# Editing a nanobody against acetyl-coenzyme A synthetase

The starting design was a 119-residue nanobody (VHH), modelled against a sequence from acetyl-coenzyme A synthetase. All structures were predicted, and binding outcomes were computed from them rather than measured.

Target sequence: MGRKDDVIKSSGYRIGPFEVESALLEHEAVLEAAITGVPDPIRGQIVKATIVLKAGYLPSDALKREIQNHVKRVTAPYKYPRLIDFTESLPKTASGKIRRAALR

Starting design: QVKLQESGGGLVQPGGSLRLSCASSVPISRFNVMGWYRQAPGKQRELVAGITRTGIAAYADSVKGRFTISRDDAKNTVFLQMNSLTTEDTAVYYCNAIINRRRSFDEYWGQGTQVTVSS

Structure prediction before any mutation:
């Protein structure tokens, strides 16, 4: 279920973060993921993924591209995250929920 | 039982090359990631290179451009080609393999192979 305030508007498309997050979590390297929209002067917003990798995986541009291609394949070519940041942990509230406002 | 066996270590002069092999007793397609670590005397074990099931390689900054990790699924073997060796590459090199699970992972190590770079 995606929340209405999380909808990302990119180049006239409406992109639900939940669908993209679900696609990311299907990739074997991904432990946790959060999708946010960030401002872009051409597209309005672009999709940013903040990703925690599973044990043993090293961050790399090649891995970013494999993850992006996976999202294109399982959703749609316009839904992939144009920005990917790898991090050791996602910011969370005391109850354990991801604080997406901190990821823009 | 998963067993990893390294080979190819030895004594080499600075500027030389060695190729390490890690043979697995099970198909390497079972592992989400395999890699090489090294440990010099008195130092912590450090990651050198990793390769994913799909062949995506990544390297520590200290070895980029000099080392190449590769895999041969038909031979159940992962390789580390080490070029332009320096004395700072002297260490025991360990093969590592990981199977990731929902909230944990299984990790397997070889016994290590010594690499000594000395004039």
């Amino acid at each position: 279920m995606g929340r209405k305030d999380d909808v990302i508007k990119s180049s006239g498309y409406r992109i639900g973060p939940f669908e993209v997050e679900s696609a990311l979590l299907e990739h074997e390297a991904v432990l946790e993921a959060a999708i946010t929209g960030v401002p872009d002067p051409i597209r309005g917003q672009i999709v940013k993924a903040t990703i925690v990798l599973k044990a043993g995986y090293l961050p790399s541009d090649a891995l970013k591209r494999e993850i992006q291609n996976h999202v294109k394949r399982v959703t749609a070519p316009y839904k992939y995250p144009r920005l990917i940041d790898f991090t050791e942990s996602l910011p969370k509230t005391a109850s354990g929920k991801i604080r997406r406002a901190a990821l823009r | 039982q998963v067993k990893l066996q390294e080979s190819g270590g030895g004594l080499v002069q600075p500027g030389g090359s060695l190729r390490l092999s890690c043979a697995s007793s099970v198909p390497i397609s079972r592992f989400n990631v395999m890699g090489w670590y090294r440990q010099a005397p008195g130092k912590q074990r450090e990651l050198v290179a990793g390769i994913t099931r799909t062949g995506i390689a990544a390297y520590a900054d200290s070895v980029k451009g000099r080392f190449t990790i590769s895999r041969d699924d038909a031979k159940n073997t992962v390789f580390l080609q080490m070029n332009s060796l320096t004395t700072e590459d002297t260490a025991v090199y360990y093969c590592n393999a990981i199977i990731n699970r929902r909230r944990s992972f299984d990790e397997y190590w070889g016994q290590g192979t010594q690499v000594t770079v000395s004039s």

Numbering runs sequentially along each chain and follows no antibody scheme. The binder sat on a target loop spanning K54 to L58 and on the helix after it. In CDR1, N32 lay against target Y57 and hydrogen-bonded to it through its own backbone, while V33 rested on target G56. In CDR2, T52 also met target Y57, and A58 joined framework L47 against target L58. At the target helix, binder I56 covered A62, L63 and E66, and binder T54 hydrogen-bonded to E66. In CDR3, I98 and F105 leaned on target A55, while N100 lay against target K54 and hydrogen-bonded to the A55 backbone.

Each step edited the incumbent, the best design up to that point.

## Step 1: N32S and Y59F

After N32S and Y59F, the binder was predicted to hold the target more tightly than the starting design did. The smaller S32 stayed against target Y57, though without the backbone hydrogen bond. Binder position 59, in CDR2, only grazed target L58 with or without its hydroxyl. These contacts did not explain the gain, and neither edit could be credited alone. Both were carried forward.

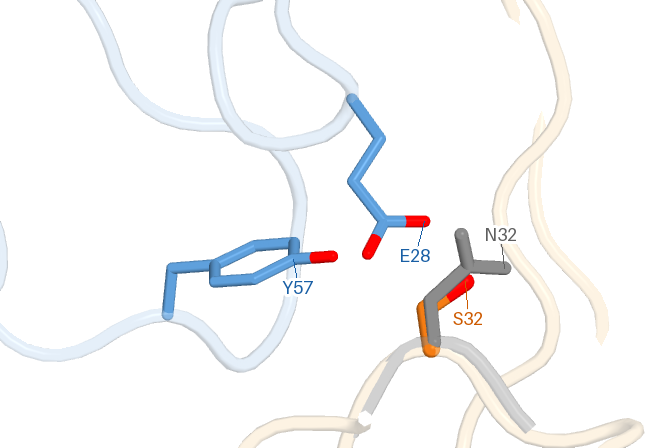
N32S near target E28 and Y57, with the old side chain in gray, the new one in orange and target residues in blue. Only one of the repeated predictions is pictured each time, with dashes for its possible hydrogen bonds; the discussion ignores those that don't recur across predictions.

## Step 2: N100K and R101Y

The variant with N100K and R101Y was predicted to bind worse. K100 still lay against target K54, but it lost the hydrogen bond to the target A55 backbone and brought two positive charges together. Binder R101 had brushed target K54, whereas Y101 found no lasting contact. Repulsion and the lost bond may have outweighed a new hydrogen bond from binder S32 to target Y57. The incumbent stayed.

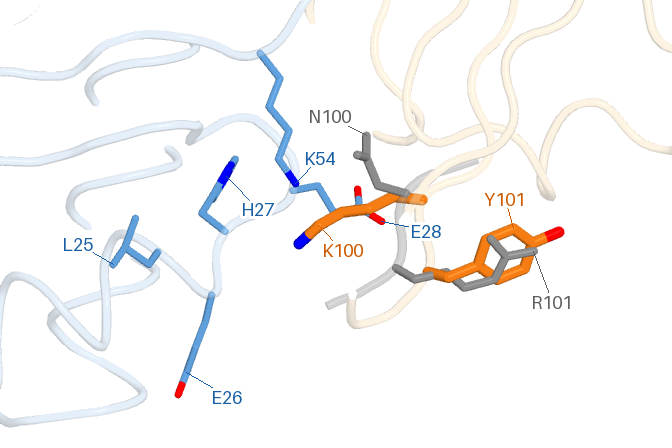
N100K and R101Y with target L25, E26, H27, E28 and K54, the old binder laid onto the new pose.

## Step 3: N100T

Following N100T, predicted binding was much weaker, and the binder could not be placed reliably. Threonine is polar but branches close to the backbone, so it may have been unable to reach the target A55 backbone as asparagine had. The edit was dropped.

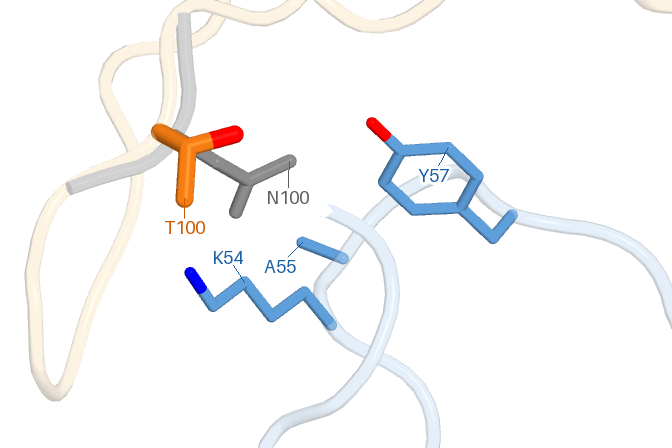
N100T with target K54, A55 and Y57, the variant laid onto the earlier design's pose.

## Step 4: A58F

According to the prediction, the A58F variant bound far worse than the incumbent. Binder A58 had met only target L58, while the phenylalanine spread across target G56, Y57 and L58. The wider contact probably reflected crowding, with a large ring wedged where the two chains needed to sit close. Alanine was retained.

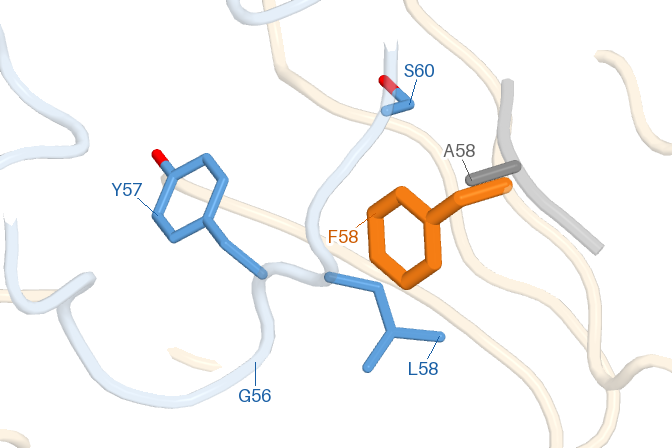
A58F with target G56, Y57, L58 and S60.

## Step 5: N100M

The effect of N100M on computed binding was strongly negative, and no dependable pose emerged. Methionine has the length to lie along target K54, but it lacks a polar group to replace asparagine's hydrogen bond to target A55. Greasy contact alone was apparently insufficient, and the incumbent stood.

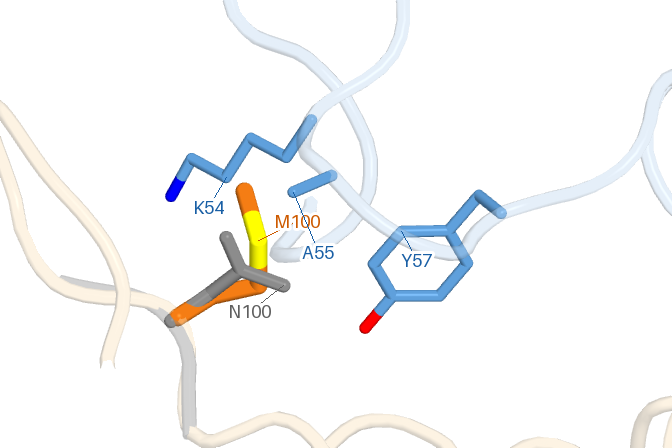
N100M with target K54, A55 and Y57, the variant superposed on the earlier design's pose.

## Step 6: A58G

After A58G, the binder was expected to grip the target more tightly. Where alanine had pressed on target L58, glycine only skimmed target L58 and P59. Together with step 4, this suggested that space was scarce here, and that removing even a methyl group let CDR2 settle better. The variant became the incumbent.

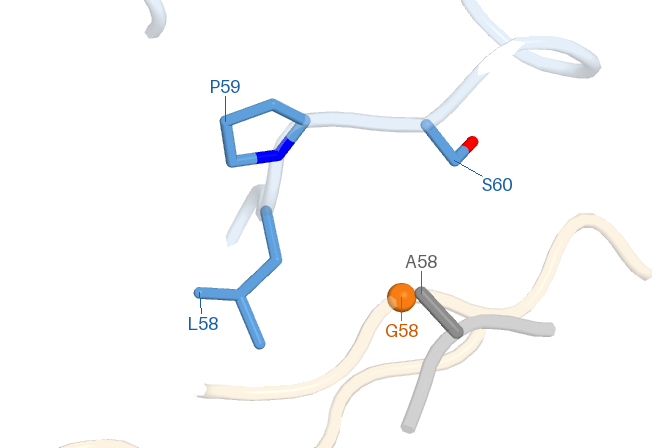
A58G with target L58, P59 and S60.

## Step 7: I56L and F59I

The variant carrying I56L and F59I bound far worse in the prediction. L56 kept target A62 and L63 but lost the contact with E66, while binder position 59 remained at the fringe of target L58. Isoleucine's branching may have fitted the helix better, although F59I could also have caused the decline. Neither edit was kept.

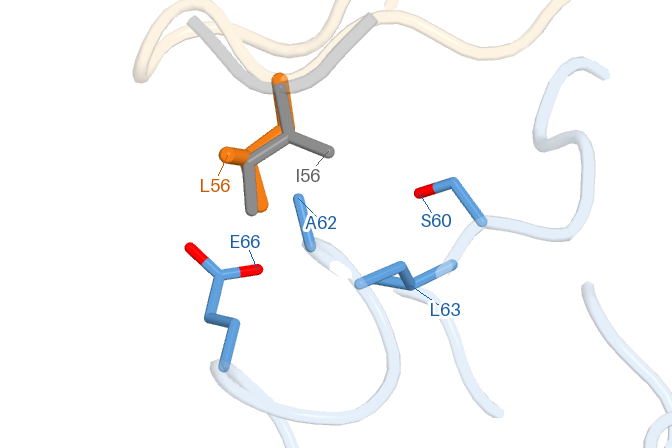
I56L with target S60, A62, L63 and E66.

## Step 8: I98L

Following I98L, the modelled binder bound more weakly. Both side chains rested on target A55, so the contacts gave no clear reason. The two isomers are similarly hydrophobic, which left shape as a plausible cause. I98 remained.

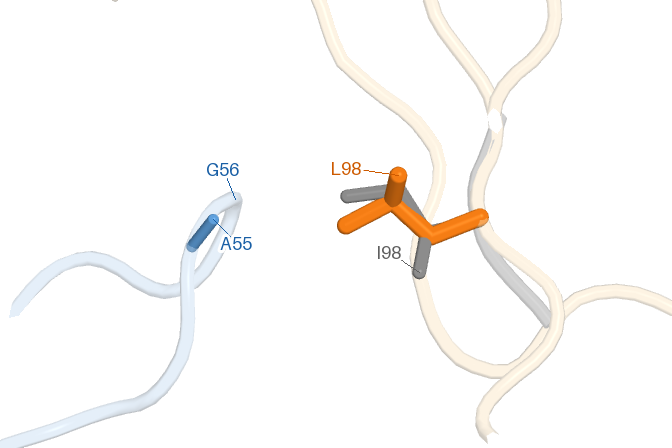
I98L with target A55 and G56.

## Step 9: G50D

According to the prediction, G50D made binding far worse, leaving the binder's position uncertain. G50, in CDR2, had lain just within reach of target G56 and L58. Aspartate presumably forced bulk and a charge into a tight, largely nonpolar space. The edit was discarded.

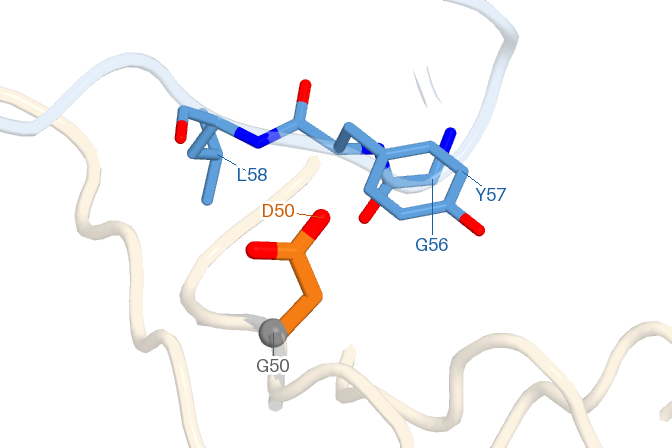
G50D with target G56, Y57 and L58, the variant laid onto the earlier design's pose.

## Step 10: F59M

The effect of F59M on predicted binding was roughly neutral. Methionine, like phenylalanine, made only glancing contact with target L58, suggesting that this peripheral position did not need an aromatic ring. The incumbent kept F59.

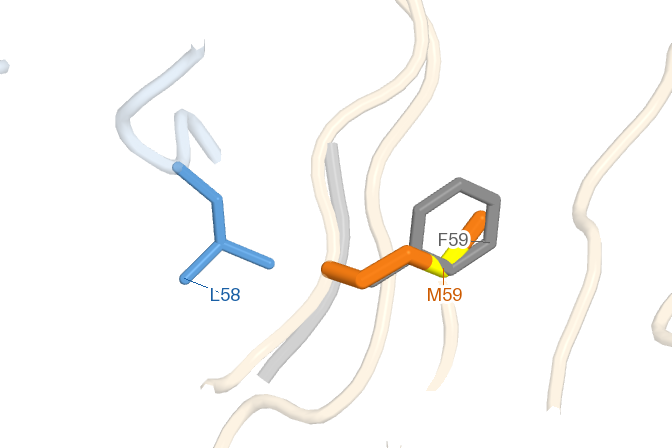
F59M with target L58.

## Step 11: R101K

After R101K, the binder was predicted to hold on about as tightly as the incumbent. Neither side chain made a persistent contact with the target, and the positive charge was conserved, so the interface probably changed little. R101 stayed.

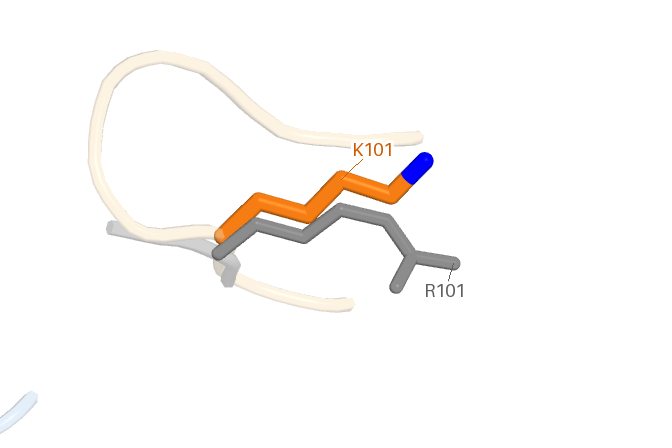
R101K, with no target residue close enough to be drawn.

## Step 12: S32Y

The S32Y variant was computed to bind far worse and had no trustworthy pose. In the current incumbent, S32 hydrogen-bonded to target E28 and, through its backbone, to target Y57. Serine's short hydroxyl arm suited that close approach, which a tyrosine ring would probably have blocked. Serine was kept.

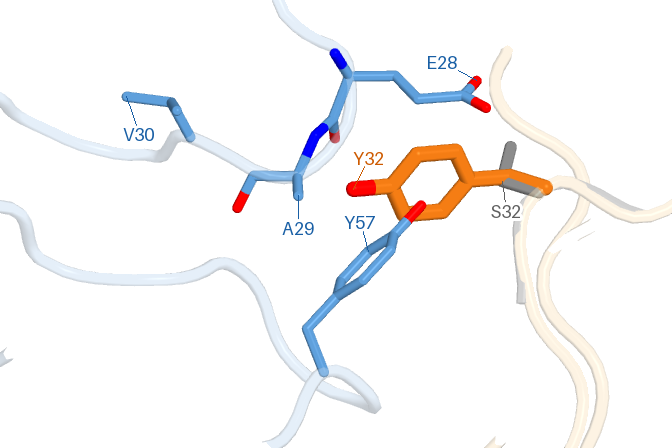
S32Y with target E28, A29, V30 and Y57, the variant superposed on the earlier design's pose.

## Step 13: S32K and R53Y

Following S32K and R53Y, expected binding was much weaker, and the model found no convincing arrangement. The edits removed two partners of target E28: the S32 hydroxyl and R53 of CDR2, which had formed a salt bridge with it. Lysine's positive charge evidently did not compensate, but the loss could not be divided between the edits. Both were dropped.

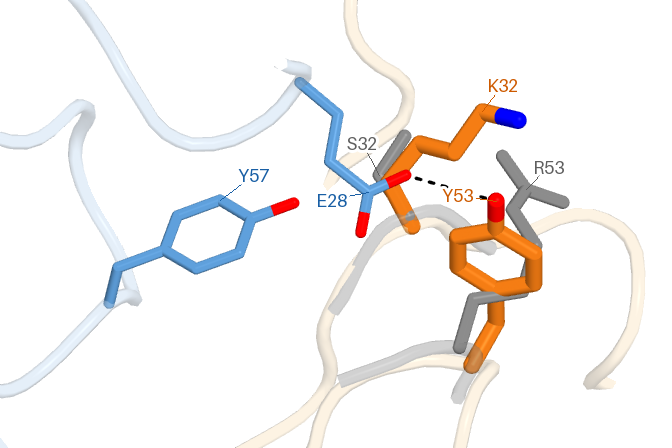
S32K and R53Y with target E28 and Y57.

## Step 14: R53Q

According to the prediction, the R53Q variant bound worse than the incumbent. The salt bridge to target E28 gave way to a faint contact. Glutamine is polar but shorter and uncharged, so this single edit suggested that arginine's reach and charge mattered. R53 was retained.

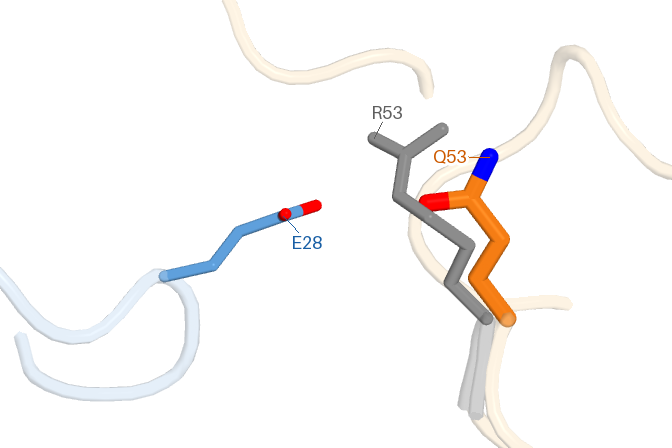
R53Q with target E28.

## Step 15: S32H and N100E

The combined effect of S32H and N100E on computed binding was strongly negative, with no reliable placement. In this incumbent, N100 hydrogen-bonded to target Y57 and the backbone of target E28. Glutamate's side chain could not readily donate a hydrogen bond and brought negative charge near E28, while histidine may have crowded serine's site. Either could have been responsible, and neither was kept.

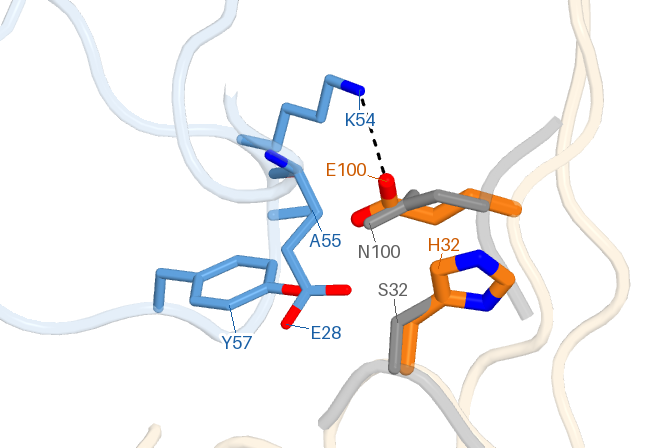
N100E and S32H with target E28, K54, A55 and Y57.

## Step 16: V33A and F59I

After V33A and F59I, the binder was predicted to hold on far more loosely. V33 had covered target G56 and Y57, but alanine reached only Y57, and binder I98 lost its contact with target A55. I59 still just brushed target L58. A gap left by valine was a plausible cause, but F59I, shared with step 7 and never tried alone, could not be excluded. The incumbent stood.

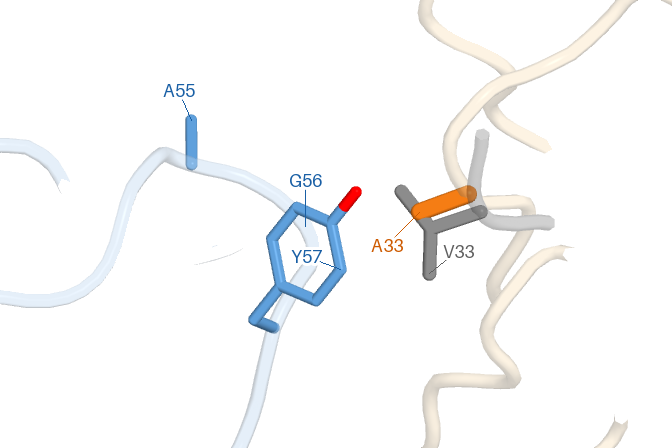
V33A with target A55, G56 and Y57.

## Step 17: V33M

The V33M variant bound far worse in the model, which could not settle on a pose. Methionine preserved hydrophobicity but was probably too long for the space over target G56 and Y57. With step 16, this pointed to a site sized for valine, which was retained.

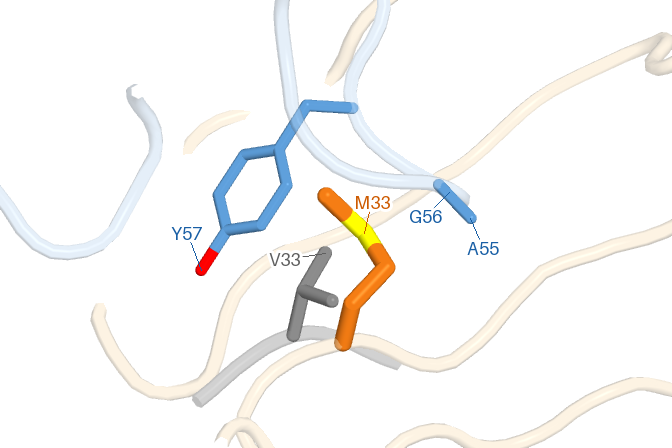
V33M with target A55, G56 and Y57, the variant laid onto the earlier design's pose.

## Step 18: T54S and G58D

Following T54S and G58D, predicted binding was much weaker and the pose was unresolved. Serine kept a hydroxyl that could in principle replace threonine's hydrogen bond to target E66. Aspartate added bulk and charge beside target L58 and P59, making it the likelier cause given steps 4 and 6, though it was not isolated. Both edits were discarded.

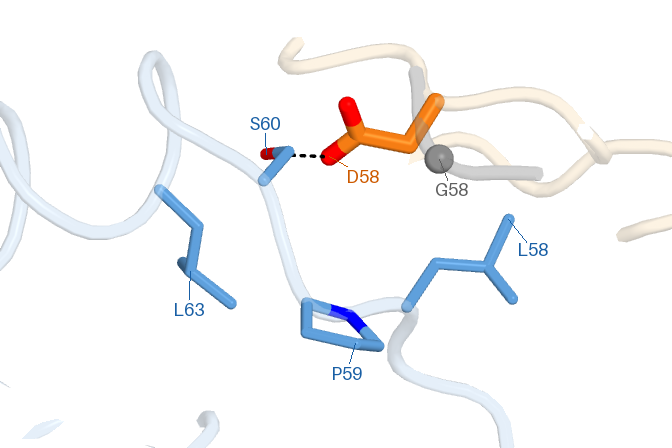
G58D with target L58, P59, S60 and L63.

## Step 19: N100Y

According to the prediction, the N100Y variant bound better than the incumbent. Asparagine's hydrogen bonds to target E28 and Y57 were replaced by packing against target K54 and Y57 and a hydrogen bond to the target A55 backbone. Binder S32 also came to rest against target E28. Tyrosine may have succeeded by pairing a broad ring with a hydrogen-bonding group, a combination the other replacements lacked. The edit was carried forward.

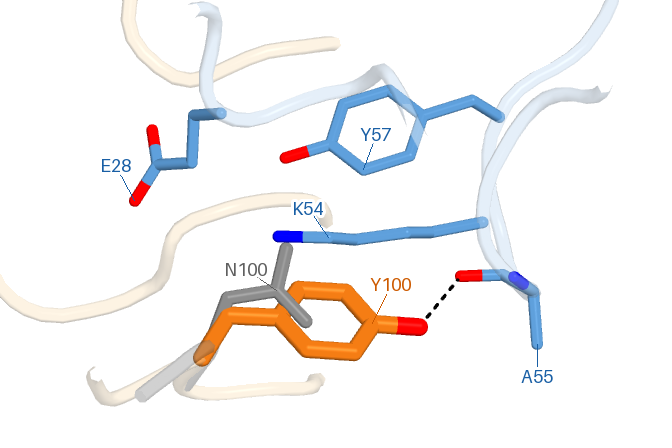
N100Y with target E28, K54, A55 and Y57.

## The final design

The best design overall carried N32S, A58G, Y59F and N100Y. It was predicted to bind far better than the start, with a confidently modelled interface.

Final design: QVKLQESGGGLVQPGGSLRLSCASSVPISRFSVMGWYRQAPGKQRELVAGITRTGIAGFADSVKGRFTISRDDAKNTVFLQMNSLTTEDTAVYYCNAIIYRRRSFDEYWGQGTQVTVSS

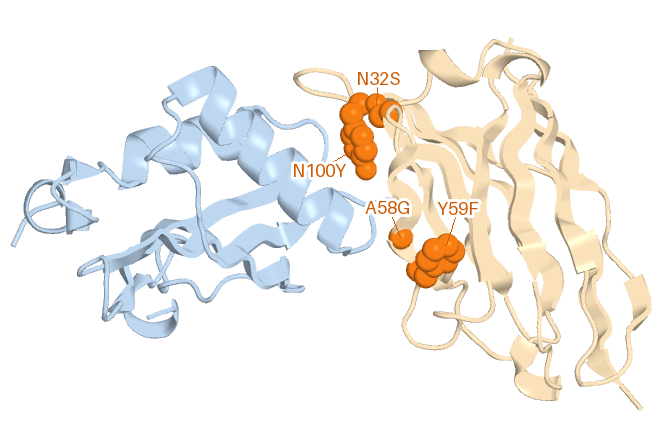
The whole final complex, with the target in pale blue, the binder in pale orange and side chains that differ from the start as orange spheres.

## What this target wants from a binder

The predictions favored a close fit around the target loop from K54 to L58. Binder V33 covered target G56 and Y57, supported by T52 on Y57 and L47 on G56 and L58, while I98 rested on target A55. At binder position 100, they favored a neutral side chain able to hydrogen-bond, best of all tyrosine. Binder positions 50 and 58 did best as glycine.

On one flank, target E28 was best met by a small hydroxyl at binder position 32 and an arginine at 53. On the other, the target helix was met by the branched, hydrophobic binder I56 and a hydrogen bond from binder T54 to E66, though neither position was varied alone. Binder position 59 tolerated methionine, and 101 tolerated lysine.

The predictions argued against bulk at binder positions 32, 33 and 58, aspartate at 50, leucine at 98, threonine or methionine at 100, and loss of the salt bridge at 53. Charge at 100, alanine at 33 and isoleucine at 59 also looked unfavorable, but only in paired edits.